# Reviewing minibinder variants against MraZ

A helical phenylalanine, with hydrophobic neighbors and charged residues nearby, marks this site on the transcriptional regulator MraZ from Verrucomicrobiales. Variants of a 63-residue minibinder were ranked against the site, each made from the running best and compared with it. All structures and outcomes were model predictions, and experiments might show otherwise.

Target sequence: MQYVLVNSKESNDIRLFAGTVQHTLDDNHRVTVPARWRFEGLSELFAVPDPRQPFLILLPDSELKKIVNDLETAEDVEPLVRRQFVRQLFSRATPCPLDRQGRLVLPYEICSGLGLRGEVMLAGGGSRIEVWRPENWYENQTKEENSFANTADRVGL

Starting binder: QPFRNYKSADELIYIFYRESYEQLLRMRAAGDKHYGPEDIEFMLAYNAREMAEYLASEAAKAA

Predicted complex (target, then binder):
């Protein structure tokens, strides 16, 4: 099977975030991105609150650009709806650059609104990282258990 | 409404860095205590570099 590189025209790296790690936010709201998730050229993640569930999405710039480009070429999205989405996306997003130790500062206002304090779960979501309260992560895992099993059967996992 | 008008995805990203930069400046001026001062300075420098890269790219296209 061959992975398709997203928004990386000069790189052969496959960008998948997999696995989970529990982390404690320090007093400056920092988390460390696991070394296995720090691909060559990754210097920042964009923090966006999920619109439906109580977690924070961390996106590489390539994924953010892909979302914008896909939206701008989508024929089934009305121009007004497109501009409303862009406004809401970017007004909620925050650039979070990584330092040399792979740490980034999560945006305080967004985290406060999501109840992200103290312990957090960093979960790989394929093309993005998700930041959850640990109890919400485990509750969500339980709710999705049957759907995951059914889909796994369907695709031969 | 800074995200209302943009010519391209690249310009939209530039506007995003500019707005983040301006917010960080306001936080620094107001004495925000949720972030460390070194973290604010790092984020300011990062946003400024990304803005400058976009502007340089646009100047190269105009040449």
């Amino acid at each position: 099977m061959q992975y398709v590189l997203v928004n990386s025209k000069e790189s052969n790296d496959i960008r998948l975030f997999a696995g989970t790690v529990q982390h404690t936010l320090d007093d400056n709201h920092r988390v460390t991105v696991p070394a296995r998730w720090r691909f060559e050229g990754l210097s920042e993640l964009f923090a966006v609150p999920d619109p439906r569930q109580p977690f924070l999405i961390l996106l590489p710039d390539s994924e953010l650009k892909k979302i914008v480009n896909d939206l701008e070429t989508a024929e089934d999205v009305e121009p007004l709806v497109r501009r409303q989405f862009v406004r809401q996306l970017f007004s909620r997003a925050t650039p979070c650059p990584l330092d040399r130790q792979g740490r980034l500062v999560l945006p305080y206002e967004i985290c406060s609104g999501l109840g992200l304090r103290g312990e957090v779960m960093l979960a790989g979501g394929g093309s993005r990282i998700e930041v959850w309260r640990p109890e919400n992560w485990y509750e969500n895992q339980t709710k999705e258990e049957n759907s995951f099993a059914n889909t796994a059967d369907r695709v031969g996992l | 409404q800074p995200f209302r008008n943009y010519k391209s995805a690249d310009e939209l990203i530039y506007i995003f860095y500019r707005e983040s930069y301006e917010q960080l400046l306001r936080m620094r001026a107001a004495g925000d205590k949720h972030y460390g001062p070194e973290d604010i300075e790092f984020m300011l420098a990062y946003n400024a570099r990304e803005m400058a890269e976009y502007l340089a790219s646009e100047a190269a296209k105009a040449a």

In the starting model, the binder's first helix lay across target F90, V68, F46 and P95. Its second helix covered target P97, and the loop between the helices reached target V105 and Y108.

## Trial 1: R4K

Binder R4, in the N-terminal loop, only grazed target R83. Taken on its own, R4K appeared binding-neutral in the prediction, and the starting design stayed the running best. Lysine made the same marginal contact and kept the positive charge, which probably explained the tie.

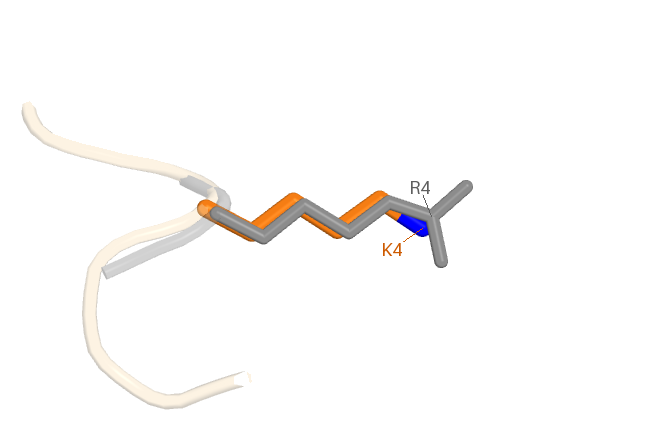
R4K is shown with the old side chain gray and the new one orange; target residues, blue in close-ups, were too distant to draw here. Here and below, any dashes link polar atoms that lie close in one sampled model; some don't hold up in repeat predictions, and the text doesn't count them.

## Trial 2: F16Y

Binder F16, on helix 1, sat among target F46, F90, A93, T94 and P95. For the F16Y variant, the predicted strength of binding shrank, and the replacement was dropped. No reliable pose emerged, but this largely nonpolar pocket plausibly had little room for an added hydroxyl.

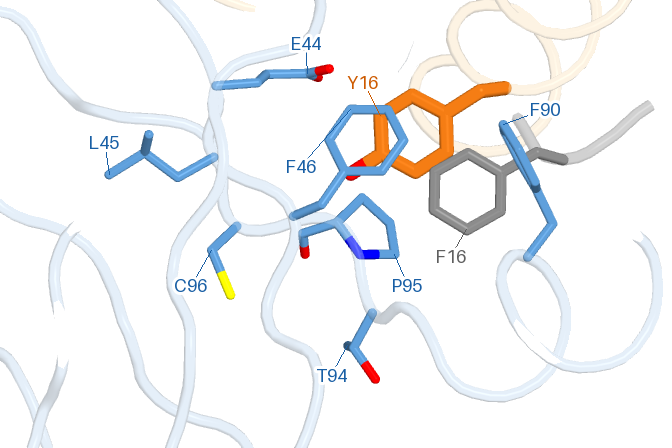
F16Y is shown with target F46, F90, T94 and P95.

## Trial 3: Y17R, D39E and F42D

On helix 1, binder Y17 hydrogen-bonded to target E44 and touched F46 and P95. On helix 2, binder D39 paired with target R30, while binder F42 covered target P97, L98 and D99. With all three replacements, the target was predicted to find the binder a looser partner, so none was kept. The pose was too uncertain to interpret, and no single replacement could be blamed.

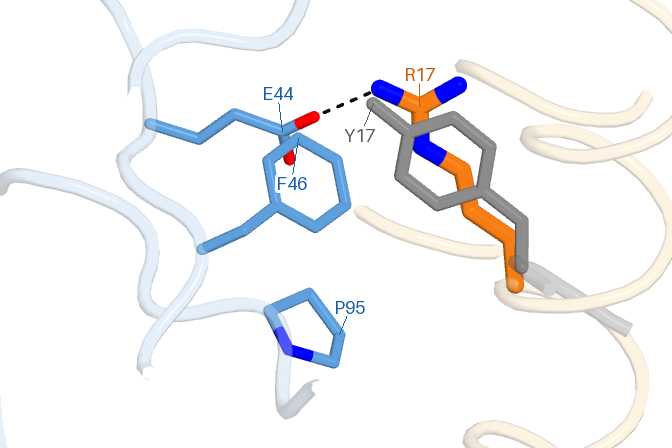
Y17R is shown with target E44, F46 and P95.

## Trial 4: Q1S, F3Y and A9V

In the binder's N-terminal loop, Q1 brushed target R87 and F3 rested on target F90; on helix 1, A9 met target V68. Taken together, the replacements appeared to favor binding in the model, and this variant became the running best. S1 settled against target R87, Y3 reached target S91 as well as F90, and V9 stayed on V68. Fuller packing may have helped, though the three contributions were not separated.

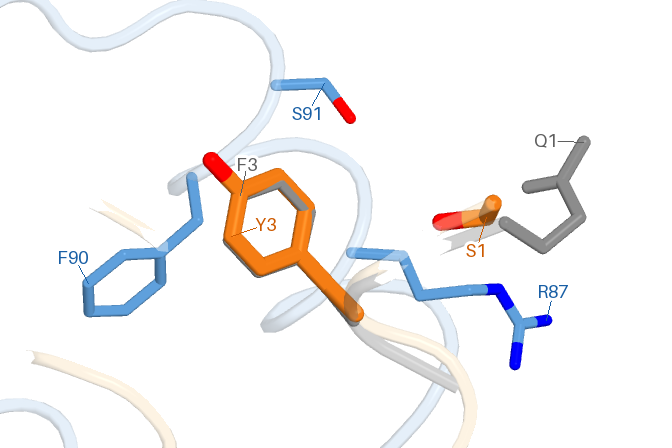
F3Y and Q1S are shown with target R87, F90 and S91.

## Trial 5: R4D

Binder R4 still made only glancing contact with target R83. For the R4D variant, the computed strength of binding grew, and D4 was carried forward. The aspartate lay against target R83 and formed a salt bridge with R87. Removing a positive charge beside two target arginines probably relieved repulsion, so the bridge itself need not have been the cause.

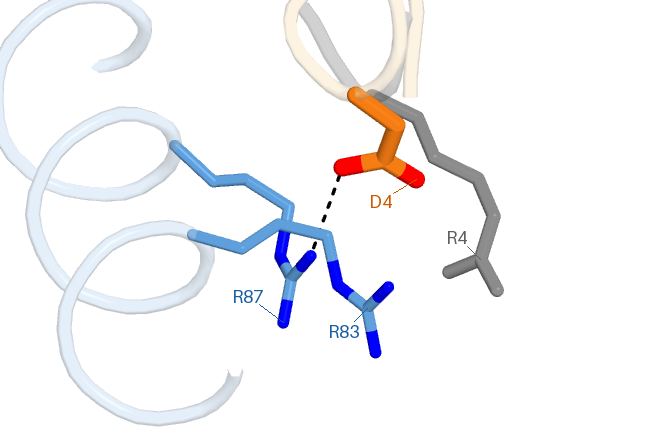
R4D is shown with target R83 and R87.

## Trial 6: L12A, E38K and M43G

Binder L12, on helix 1, nestled against target V68, V86 and F90. On helix 2, E38 formed a salt bridge with target R30, and M43 touched target P97. With these replacements built in, the target was predicted to find the binder a far looser partner, and they were discarded.

The pose shifted: A12 retained only F90, K38 approached the like charge of target R100, and G43 had no lasting contact. Lost packing, repulsion and a glycine-weakened helix could each have contributed.

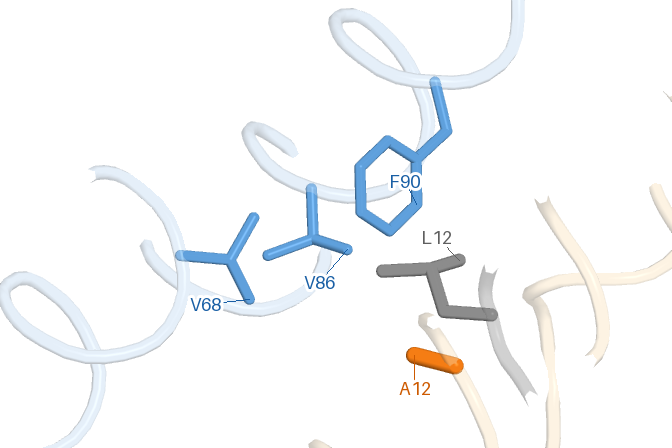
L12A is shown with target V68, V86 and F90.

## Trial 7: Y17L

Binder Y17 lay against target E44, F46 and P95, with a hydrogen bond to E44. Taken on its own, Y17L appeared binding-neutral in the model, and the running best kept tyrosine. Leucine touched only P95, suggesting that the ring and its hydrogen bond were dispensable when a hydrophobic side chain remained.

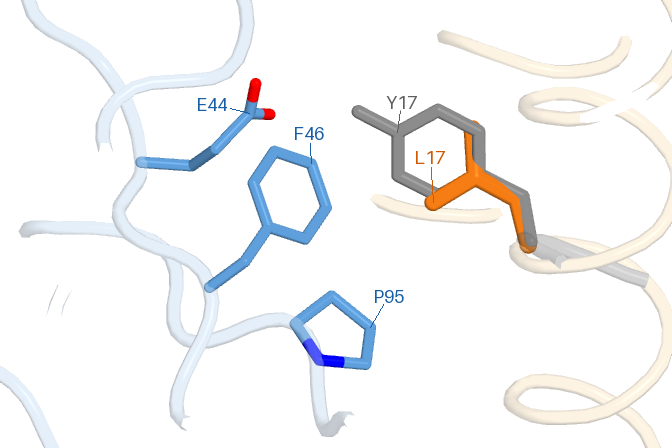
Y17L is shown with target E44, F46 and P95.

## Trial 8: S1R, I13W and F42V

Binder S1 touched target R87, I13 on helix 1 met target K65 and F90, and F42 covered target P97 through D99. For this variant, the predicted strength of binding shrank sharply, and the running best stood.

Neither R1 nor V42 held a stable contact. W13 added target F46 and L64, but binder L12 lost target V68 and binder Y17 lost target E44. The bulky tryptophan may have displaced its neighbors, although the other replacements could also have accounted for the decline.

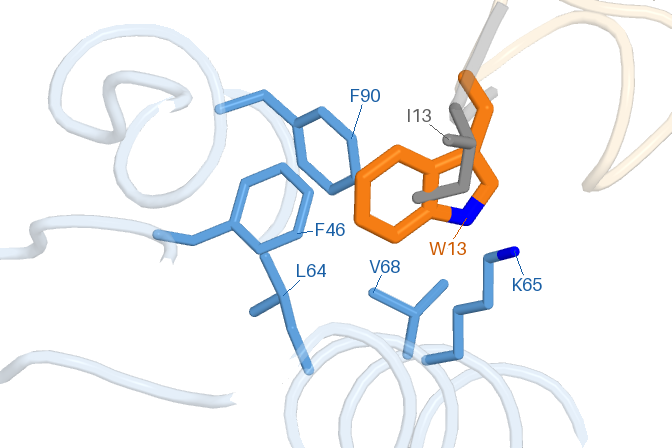
I13W is shown with target F46, L64, K65, V68 and F90.

## Trial 9: I13D

Binder I13 leaned on target K65 and the ring of F90. With I13D engineered in, the target was expected to find the binder a much looser partner, so isoleucine stayed. The variant could not be placed reliably. The cost of burying a carboxylate beside F90 probably outweighed any attraction to K65.

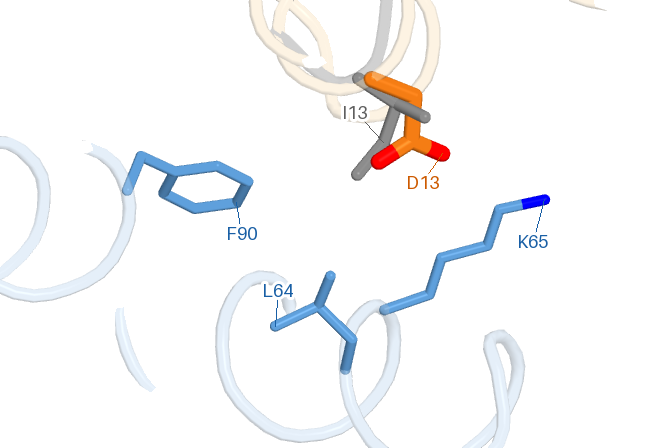
I13D, laid onto the earlier design's pose, is shown with target L64, K65 and F90.

## Trial 10: F42I

Binder F42 spread its ring over target P97, L98 and D99. Taken on its own, F42I appeared to disfavor binding in the prediction and was set aside. Isoleucine made no persistent contact, and binder Y35 lost its packing against target Y108. A shorter, branched side chain apparently could not reach the surface that the flat ring had covered.

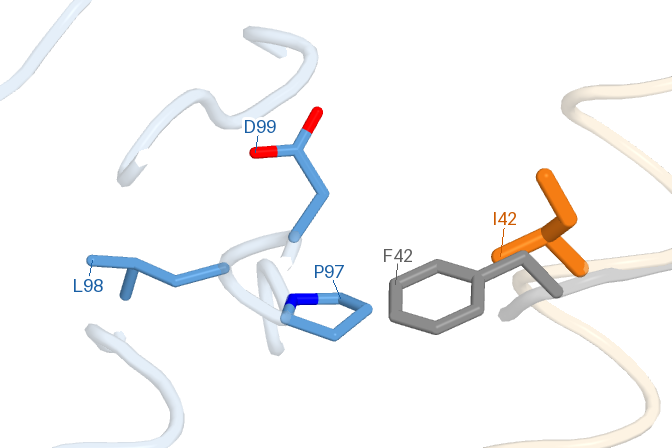
F42I is shown with target P97, L98 and D99.

## Trial 11: Y17E, Y35F and Y46E

All three binder tyrosines made hydrogen bonds: Y17 to target E44, Y35 in the connecting loop to the backbone of target Y108, and Y46 on helix 2 to target S43 and E44. For this variant, the modelled strength of binding shrank greatly, and nothing was carried forward.

In a shifted pose, E17 sat near target D61, E46 touched only target S43, and F35 met target R30, D99, L104 and V105. Binder D39 lost its bridge to R30. Two new carboxylates near acidic target residues were a plausible cause, though not an isolated one.

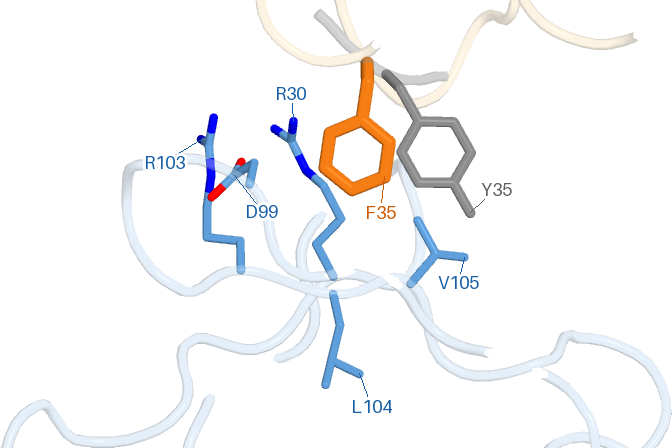
Y35F is shown with target R30, D99, L104 and V105, the old binder laid onto the new pose.

## Trial 12: Y46K

Besides its hydrogen bonds, binder Y46 packed against target S43, E44 and P97. With Y46K introduced, the target was predicted to find the binder a looser partner, and tyrosine was retained. Lysine touched only S43, and the pose moved, separating binder Y17 from target E44 and P95. A positive charge apparently could not substitute for the ring and hydroxyl, even near an acidic residue.

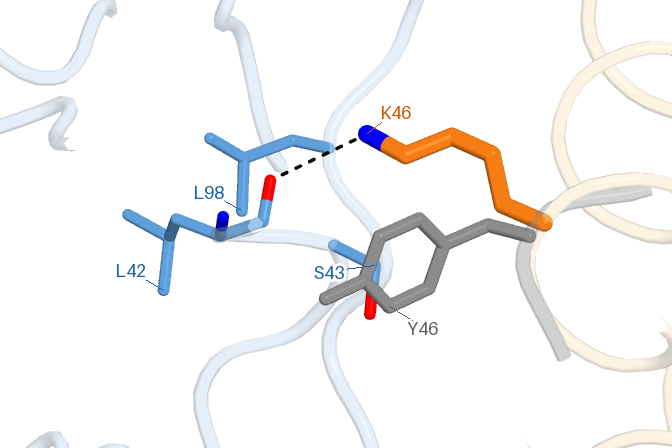
Y46K is shown with target L42, S43 and L98, the old binder laid onto the new pose.

## Trial 13: F16L

Binder F16 occupied the pocket lined by target F46, F90, A93, T94 and P95. Taken on its own, F16L appeared to favor binding strongly in the model, and the variant became the running best. Leucine kept every partner except T94, so the contacts alone did not explain the gain. Given the tyrosine result, the pocket probably accommodated a smaller aliphatic group more comfortably than a ring.

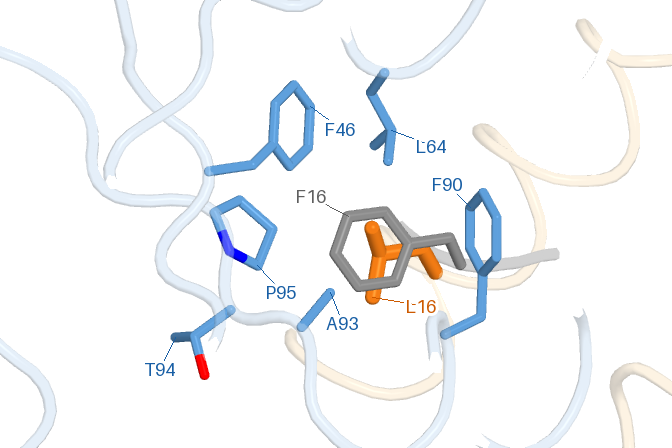
F16L is shown with target F46, F90, A93, T94 and P95.

## Trial 14: L16V, Q23E and G36L

Binder L16 filled that pocket, Q23 farther along helix 1 had no regular partner, and G36 in the connecting loop skimmed target N28. For this variant, the predicted strength of binding persisted, leaving the running best unchanged. V16 kept the pocket contacts, E23 came near the like charge of target E109, L36 rested on N28, and binder M43 gained target V105. The effects may have been small or may have cancelled.

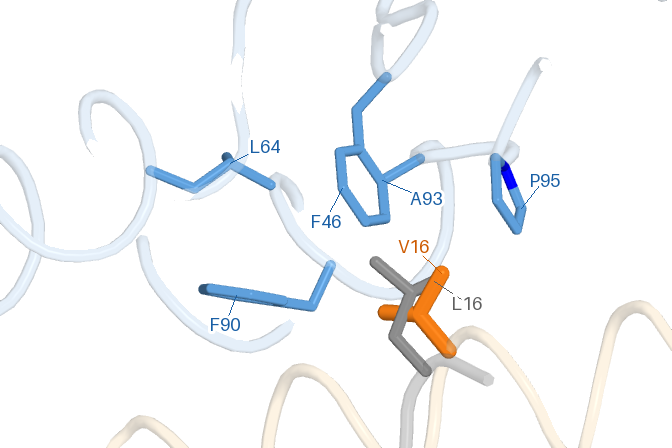
L16V is shown with target F46, L64, F90, A93 and P95.

## Trial 15: G36N

Binder G36 lay just within reach of target N28. With G36N built in, the target was expected to find the binder an essentially unchanged partner, and glycine stayed. Asparagine only brushed target N28 and R30, consistent with a peripheral position.

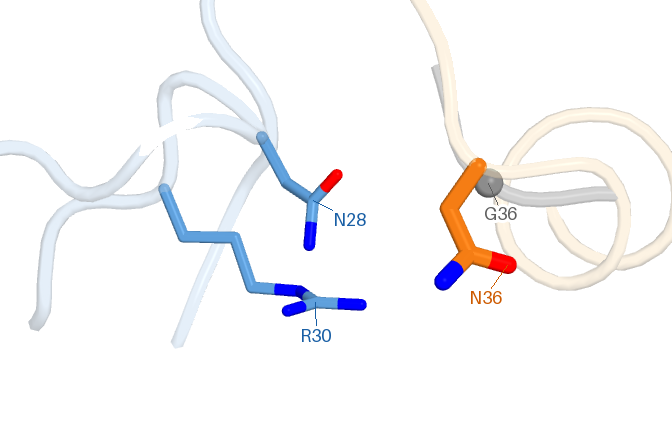
G36N is shown with target N28 and R30.

## Trial 16: L16V

Binder L16 contacted target F46, F90, A93 and P95. Taken on its own, L16V appeared binding-neutral in the prediction, and leucine remained. Valine held the same partners, and binder M43 again reached target V105. The pocket seemed to accept either compact aliphatic side chain.

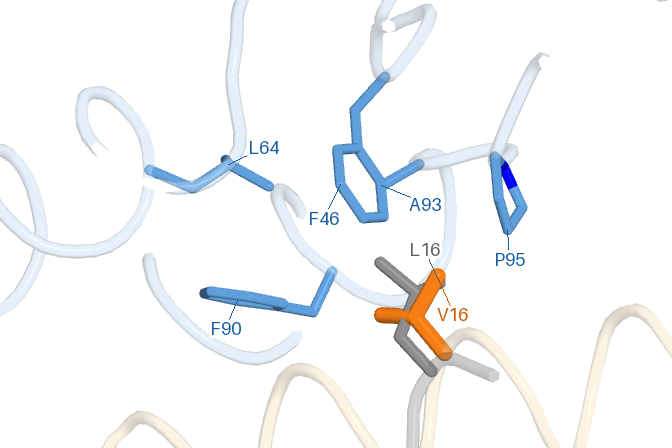
The single replacement L16V is shown with target F46, F90, A93 and P95.

## Trial 17: Y35E

Binder Y35 lay on target V105 and Y108 and hydrogen-bonded to the Y108 backbone. For the Y35E variant, the computed strength of binding persisted, and the replacement was not adopted. Glutamate lost the packing but kept a hydrogen bond to that backbone, suggesting that the ring was not essential.

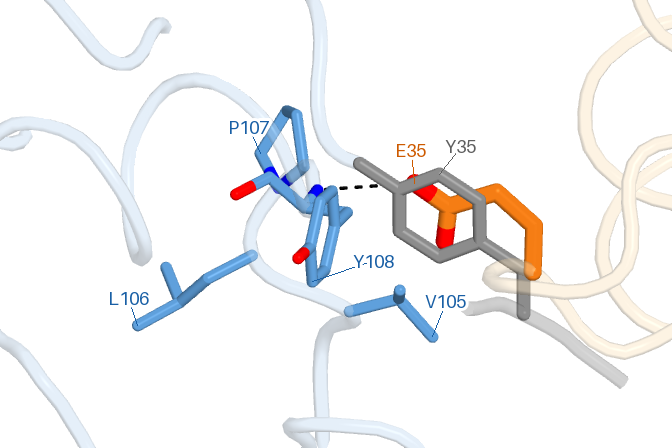
Y35E is shown with target V105, L106, P107 and Y108.

## Trial 18: D4T

Binder D4 formed a salt bridge with target R87. With D4T engineered in, the target was predicted to find the binder about as tight a partner, so aspartate stayed. Threonine scarcely reached R87, supporting the inference that shedding the positive charge had mattered more than making the bridge.

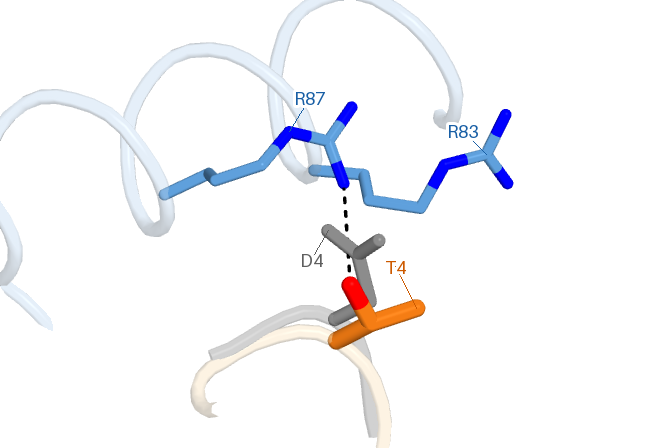
D4T is shown with target R83 and R87.

## The best design and what MraZ wanted

The overall best, from trial 13, carried Q1S, F3Y, R4D, A9V and F16L. It ranked far above the start, with a confidently predicted interface.

Final binder: SPYDNYKSVDELIYILYRESYEQLLRMRAAGDKHYGPEDIEFMLAYNAREMAEYLASEAAKAA

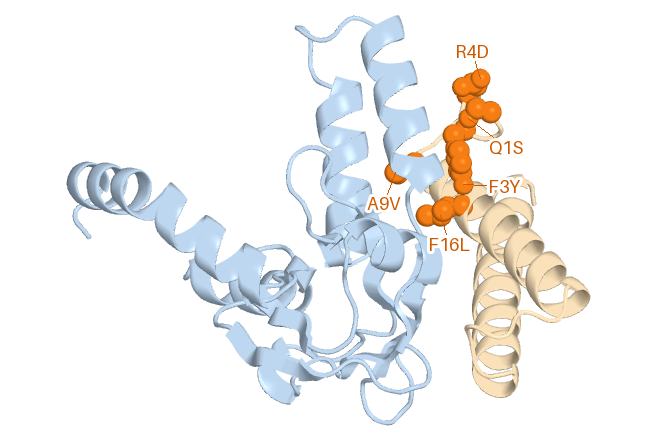
The final complex is shown with the target pale blue, the binder pale orange and the side chains that differ from the start as orange spheres.

The predictions favored a hydrophobic face on binder helix 1, with L12, I13 and leucine or valine at position 16 gathered around target F90. On helix 2 they favored aromatic rings: binder F42 over target P97 through D99, and binder Y46 hydrogen-bonded to target S43 and E44. Near target R83 and R87, binder position 4 did best with aspartate or threonine. Binder S1, Y3 and V9 were favored as a group, while L12, D39 and M43 were never tested singly. Binder positions 17, 35 and 36 tolerated leucine, glutamate and asparagine, respectively.

In the binder, the predictions argued against an aromatic ring at position 16, aspartate at 13, isoleucine at 42, lysine at 46 and a positive charge at 4.